# Changing a minibinder against an AbiEi antitoxin domain

The binder covered a largely helical surface of a bacterial AbiEi antitoxin C-terminal domain-containing protein, where leucines, isoleucines and a tryptophan lay among lysines, a glutamate and other polar residues. Every structure and outcome described here was computed, and none was measured.

Target sequence: MGTYNLAIITKKIYNSGLLLFHTKTLKDILGTKKQSTLFSVIKKLVNAGILTRIGKNKYLLEDSNIKDFSIANFIYNSSYISFESALNFYGILSQFPYEISSATNRKTVKKYFHDKIFTYVHIQKKLFWGYEKKDGFIIAHPEKAILDQLYLSSKGYNFLKAEQPYV

Starting binder, 63 residues: MSEGVRLVERMVRVYLRQNPDAPERLLSFVRRHREEDEENYDAPEAIIELIERAMRRRRRRRR

The binder's first helix lay against target Ile92, Ile146 and Gln149, its second ran past Glu143 and Trp129, and its third reached Leu150. Each round changed one binder residue in the best design so far, and only improvements were carried forward.

## Round 1: Phe29 to Asp

Changing Phe29 to Asp in helix 2 gave a far poorer predicted binder. The ring had rested against target Trp129, His141, Glu143 and Lys144. Aspartate kept only Trp129 and brought negative charge near Glu143, probably adding repulsion to lost packing.

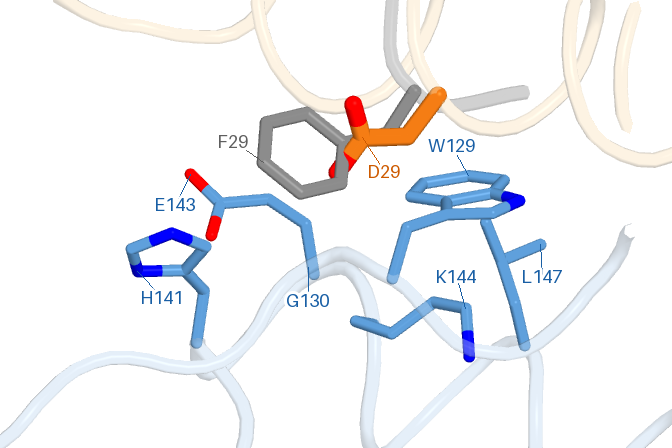
Phe29 to Asp near target Trp129 and Glu143, with the old side chain gray, the new one orange and target residues blue. Dashes in these pictures mark polar contacts in a single prediction; a bond that most other predictions lack is treated as absent in the text.

## Round 2: Met11 to Leu

With Met11 changed to Leu in helix 1, the modelled interaction got stronger, and the change was kept. Methionine had touched target Leu87, Ile92 and Gln149; leucine retained the last two. These contacts did not explain the gain, though a less flexible hydrophobic side chain may cost less to hold in place.

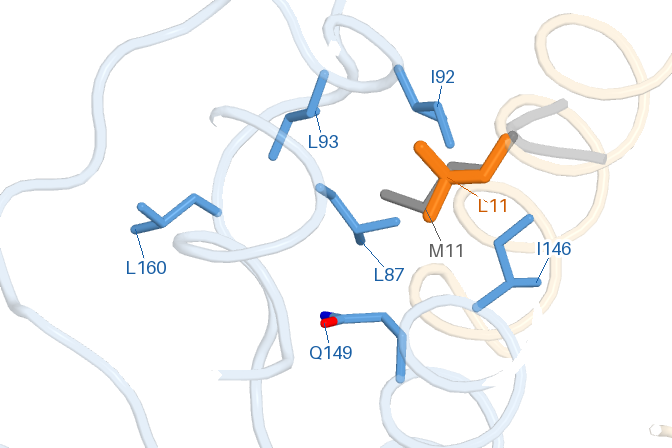
Met11 to Leu near target Leu87, Ile92 and Gln149.

## Round 3: Phe29 to Asp

Phe29 to Asp, now in the Leu11 design, again made the modelled interaction much weaker. Aspartate touched target Trp129 and the like-charged Glu143 but lost His141 and Lys144. Binder His33 and Tyr41 also left target Trp129 and Leu150, respectively.

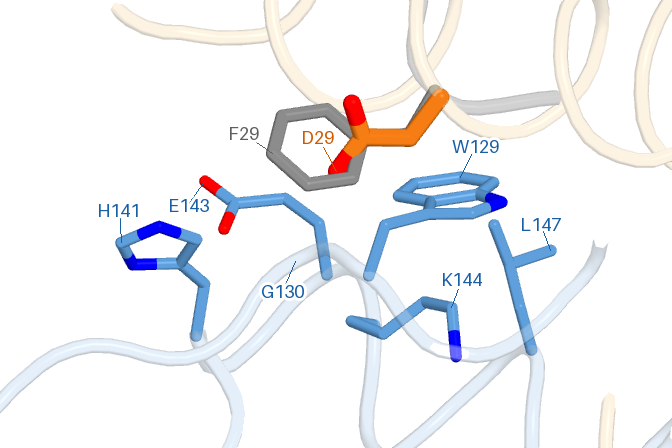
Phe29 to Asp beside target Trp129, His141, Glu143 and Lys144.

## Round 4: Leu11 to Gln

Leu11 to Gln produced a far poorer predicted binder. Leucine had sat against target Ile92 and Gln149, but the variant could not be placed reliably. A polar amide was presumably ill suited to the hydrophobic surface around Ile92.

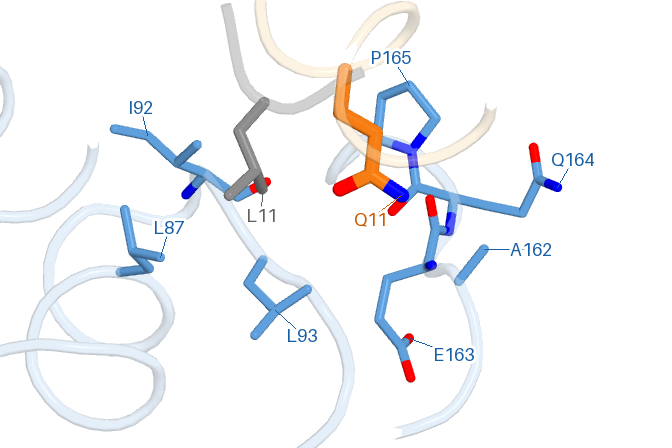
Leu11 to Gln near target Leu87 and Ile92, with the variant laid onto the earlier pose.

## Round 5: Glu38 to Leu

The modelled interaction weakened sharply when loop residue Glu38 became Leu. Glutamate had formed a salt bridge with target Lys126 and, through its backbone, a hydrogen bond to Gln124. Leucine found no lasting contact, so losing these polar links was a plausible cause.

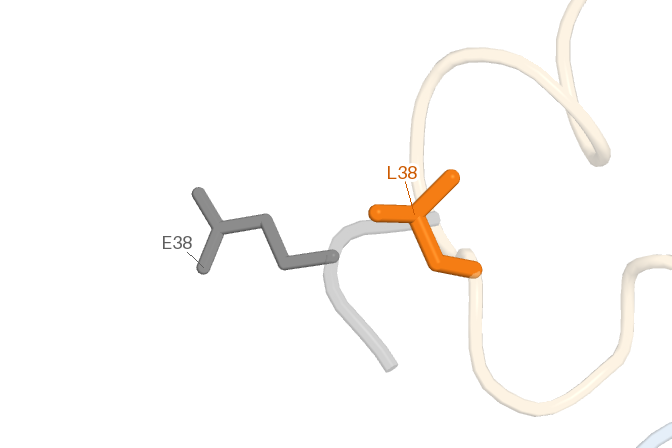
Glu38 to Leu, with the old binder laid onto the new pose.

## Round 6: Phe29 to Met

Replacing Phe29 with Met gave a poorer predicted binder. Methionine reached target Trp129 and Glu143 but not His141 or Lys144. The penalty was smaller than with aspartate, suggesting that an uncharged, hydrophobic chain could partly replace the broad ring.

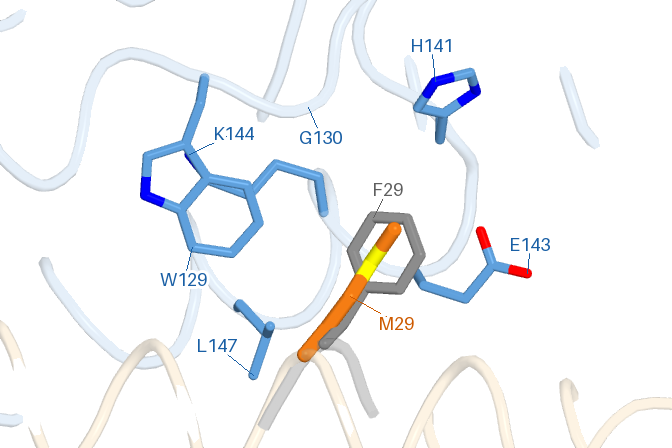
Phe29 to Met near target Trp129, His141 and Glu143.

## Round 7: Arg25 to Gln

Arg25 to Gln, in helix 2, weakened the modelled interaction. Arginine had hydrogen-bonded to target His141 and formed a salt bridge with Glu143, whereas glutamine merely leaned on Glu143. The missing charge pair may have mattered, although other contacts went too, including binder Glu38's salt bridge to target Lys126.

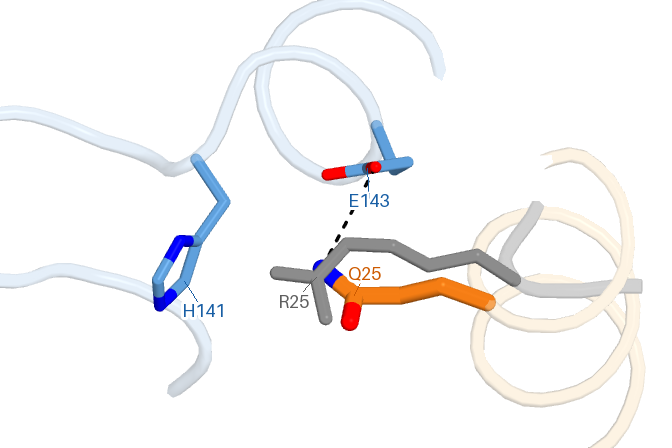
Arg25 to Gln beside target His141 and Glu143.

## Round 8: Pro44 to Ala

Pro44 to Ala, in helix 3, gave a better predicted binder and joined Leu11 in the best design so far. Proline had rested on target Leu150, which alanine only grazed. In the preceding loop, however, binder Glu39 gained a hydrogen bond to target Ser154, and binder Asn40 settled against Leu150 and bonded to its backbone.

Removing the rigid proline may have let the loop sit more favorably. The gain came despite some lost contacts, among them binder Glu38's salt bridge, which was therefore dispensable in this arrangement.

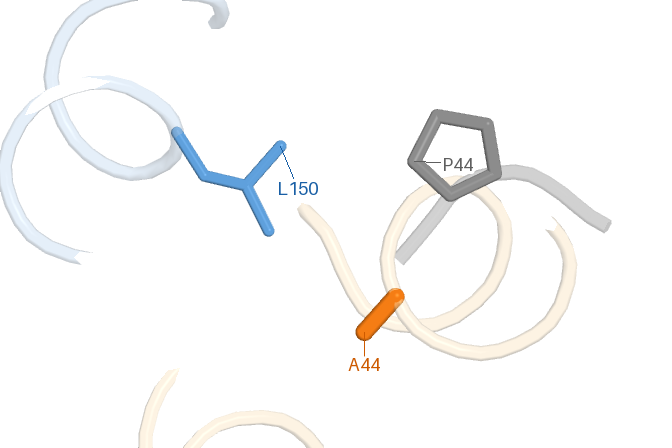
Pro44 to Ala near target Leu150, with the old binder laid onto the new pose.

## Round 9: Tyr15 to Leu

Changing Tyr15 to Leu in helix 1 left the modelled interaction far weaker. Tyrosine had lain against target Ile146 and Glu143, hydrogen-bonding to the latter. The variant's placement was uncertain, but leucine's lack of both ring and hydroxyl offered a likely explanation.

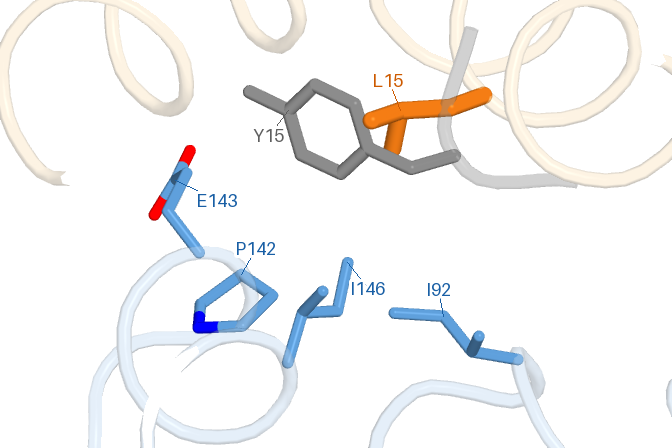
Tyr15 to Leu near target Glu143 and Ile146, with the variant laid onto the earlier pose.

## Round 10: Glu36 to Gln

Glu36 to Gln, in helix 2, left predicted binding about the same. Glutamine preserved the contact with target Lys126 and the hydrogen bond to Trp129, adding hydrogen bonds to Lys126 and packing against Leu127 and Trp129. Binder Asp37 meanwhile lost target Leu127, and the extra contacts brought no net benefit.

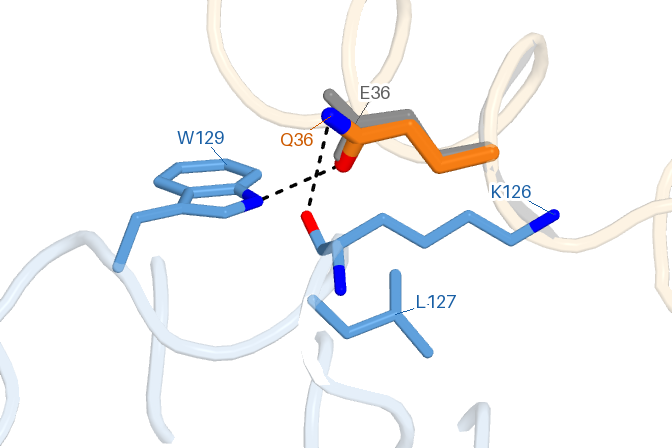
Glu36 to Gln beside target Lys126, Leu127 and Trp129.

## Round 11: Gln18 to Asn

Shortening Gln18 to Asn in helix 1 gave a comparable predicted binder. Glutamine had hydrogen-bonded to the backbone of target Gly91, which asparagine scarcely reached. That bond apparently contributed little.

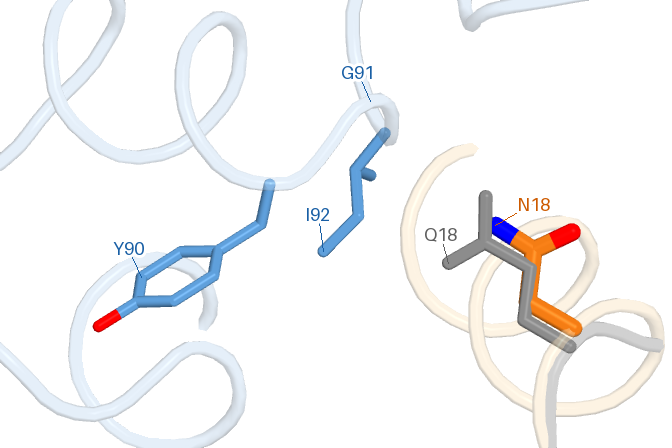
Gln18 to Asn near target Tyr90, Gly91 and Ile92.

## Round 12: Asp37 to Leu

Turning loop residue Asp37 into Leu made a much poorer predicted binder. Aspartate had touched target Leu127; leucine instead met Leu147, Leu150 and Tyr151, while binder Glu39 lost its hydrogen bond to target Ser154. The new hydrophobic contacts may have drawn the loop out of a better arrangement.

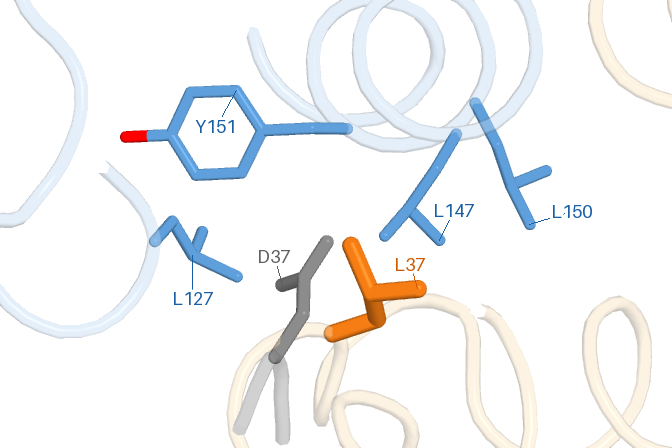
Asp37 to Leu among target Leu127, Leu147, Leu150 and Tyr151.

## Round 13: Val14 to Ala

The modelled interaction held steady when Val14, in helix 1, became Ala. Valine had pressed against target Ile92 and alanine only brushed it, suggesting that little depended on this contact.

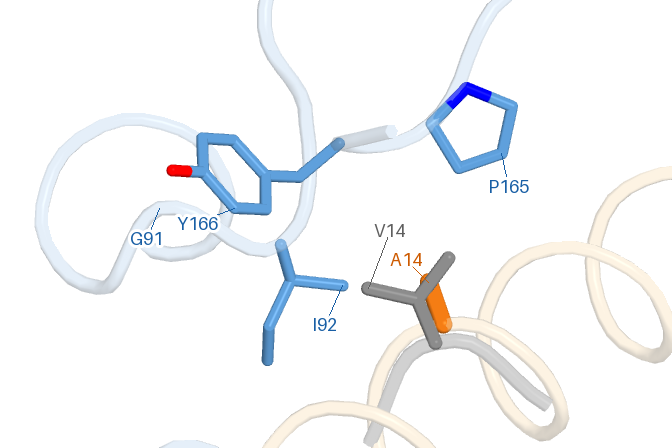
Val14 to Ala near target Gly91 and Ile92.

## Round 14: Gln18 to Ser

Gln18 to Ser made no appreciable difference to predicted binding. Serine lost the hydrogen bond to target Gly91 and had no consistent partner. As with asparagine, water may have satisfied the freed backbone about equally well.

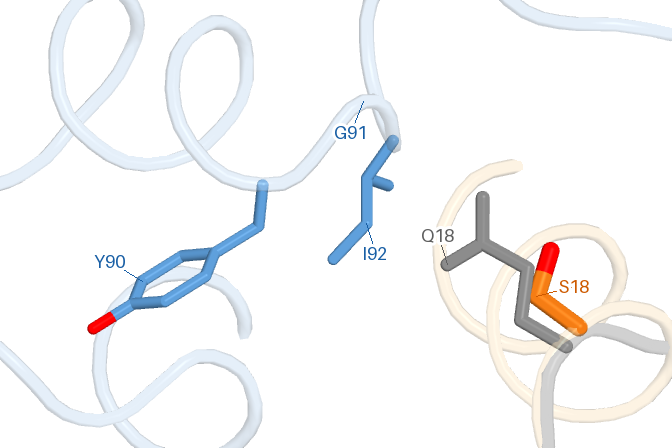
Gln18 to Ser near target Tyr90, Gly91 and Ile92.

## Round 15: Arg25 to His

With Arg25 changed to His, the modelled interaction was about as strong. Histidine stayed against target Glu143 but lost the hydrogen bond to His141. Arginine no longer formed its salt bridge in the best design so far, which might explain why replacing it cost less than in round 7.

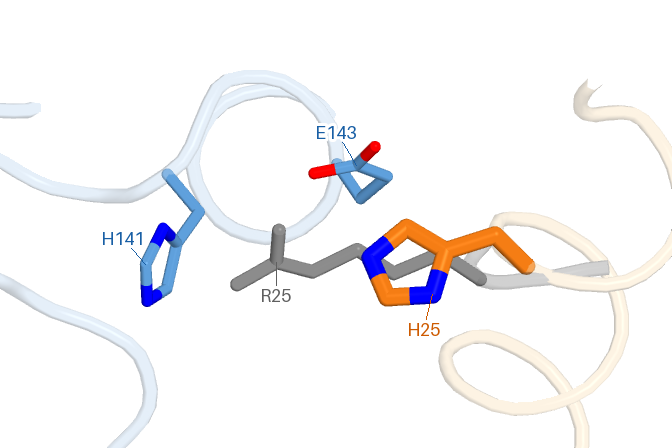
Arg25 to His beside target His141 and Glu143.

## Round 16: Val14 to Thr

Val14 to Thr yielded a similar predicted binder. Threonine, branched like valine, maintained the contact with target Ile92, and its hydroxyl carried no evident penalty.

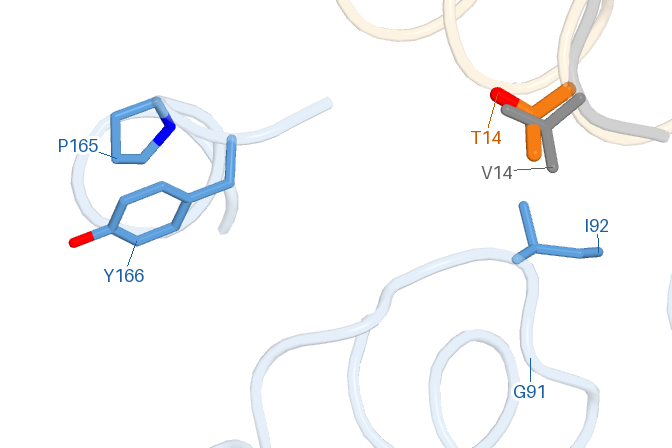
Val14 to Thr near target Ile92 and Pro165.

## Round 17: Glu36 to Leu

Predicted binding was essentially unchanged by Glu36 to Leu. Leucine gave up the hydrogen bond to target Trp129 but touched Leu127 and bonded through its own backbone to Lys126. Like glutamine, it suggested that negative charge was unnecessary here.

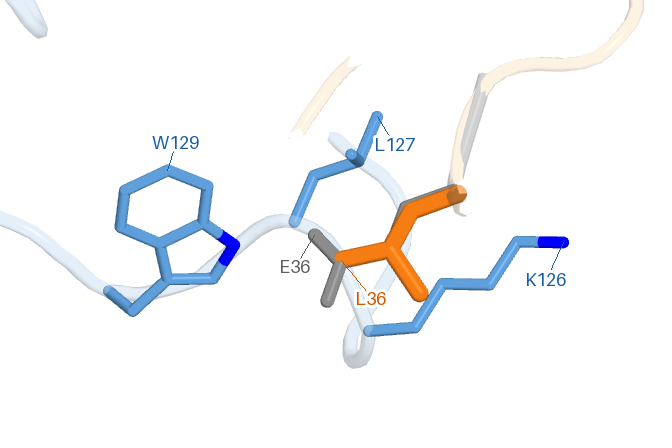
Glu36 to Leu beside target Lys126, Leu127 and Trp129.

## Round 18: Val30 to Tyr

Val30 to Tyr, in helix 2, greatly weakened the modelled interaction. Both side chains touched target Leu147, but binder Leu11 lost target Gln149, and the binder's loop lost hydrogen bonds from Glu39 to target Ser154 and from Asn40 to target Leu150. The bulky ring probably disturbed the fit well beyond its own site.

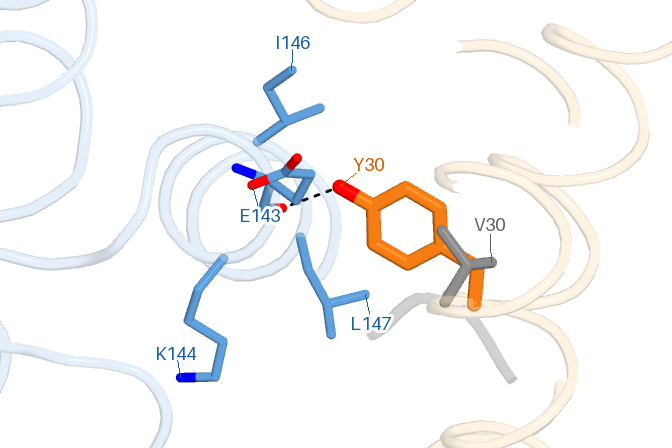
Val30 to Tyr near target Ile146 and Leu147.

## The final design

The best design overall carried Met11 to Leu and Pro44 to Ala. It was a far better predicted binder than the start, with a confidently modelled interface.

Final sequence: MSEGVRLVERLVRVYLRQNPDAPERLLSFVRRHREEDEENYDAAEAIIELIERAMRRRRRRRR

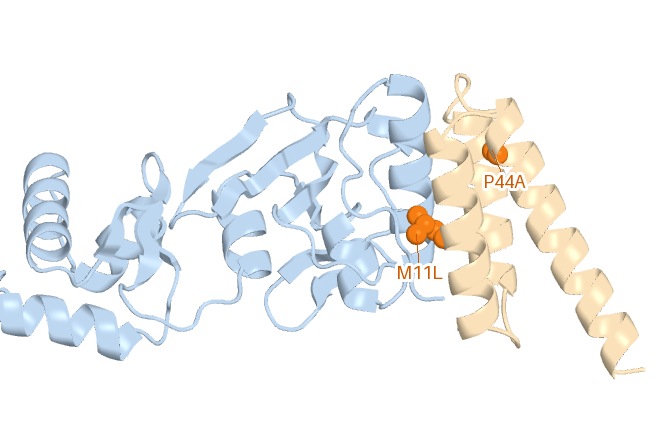
The final complex, with the target pale blue, the binder pale orange and the changed side chains, Leu11 and Ala44, as orange spheres.

## What this target wants from a binder

The predictions favored an interface carried by binder Leu11, Tyr15 and Phe29: a hydrophobic side chain against target Ile92, a hydrogen-bonding ring at Glu143 and Ile146, and a broad aromatic face beside Trp129 and His141. They also favored a compact valine at binder position 30, alanine over proline at 44, and a polar loop whose Glu39 and Asn40 bonded to the target around Leu150 and Ser154, although those two binder residues were never varied.

Binder positions 14, 18 and 36 tolerated the replacements tried, while position 25 accepted histidine but, in an earlier design, suffered with glutamine. The predictions argued against negative charge at 29, a polar amide at 11, removing the ring at 15 or 29, a bulky ring at 30, and leucine at 37 or 38.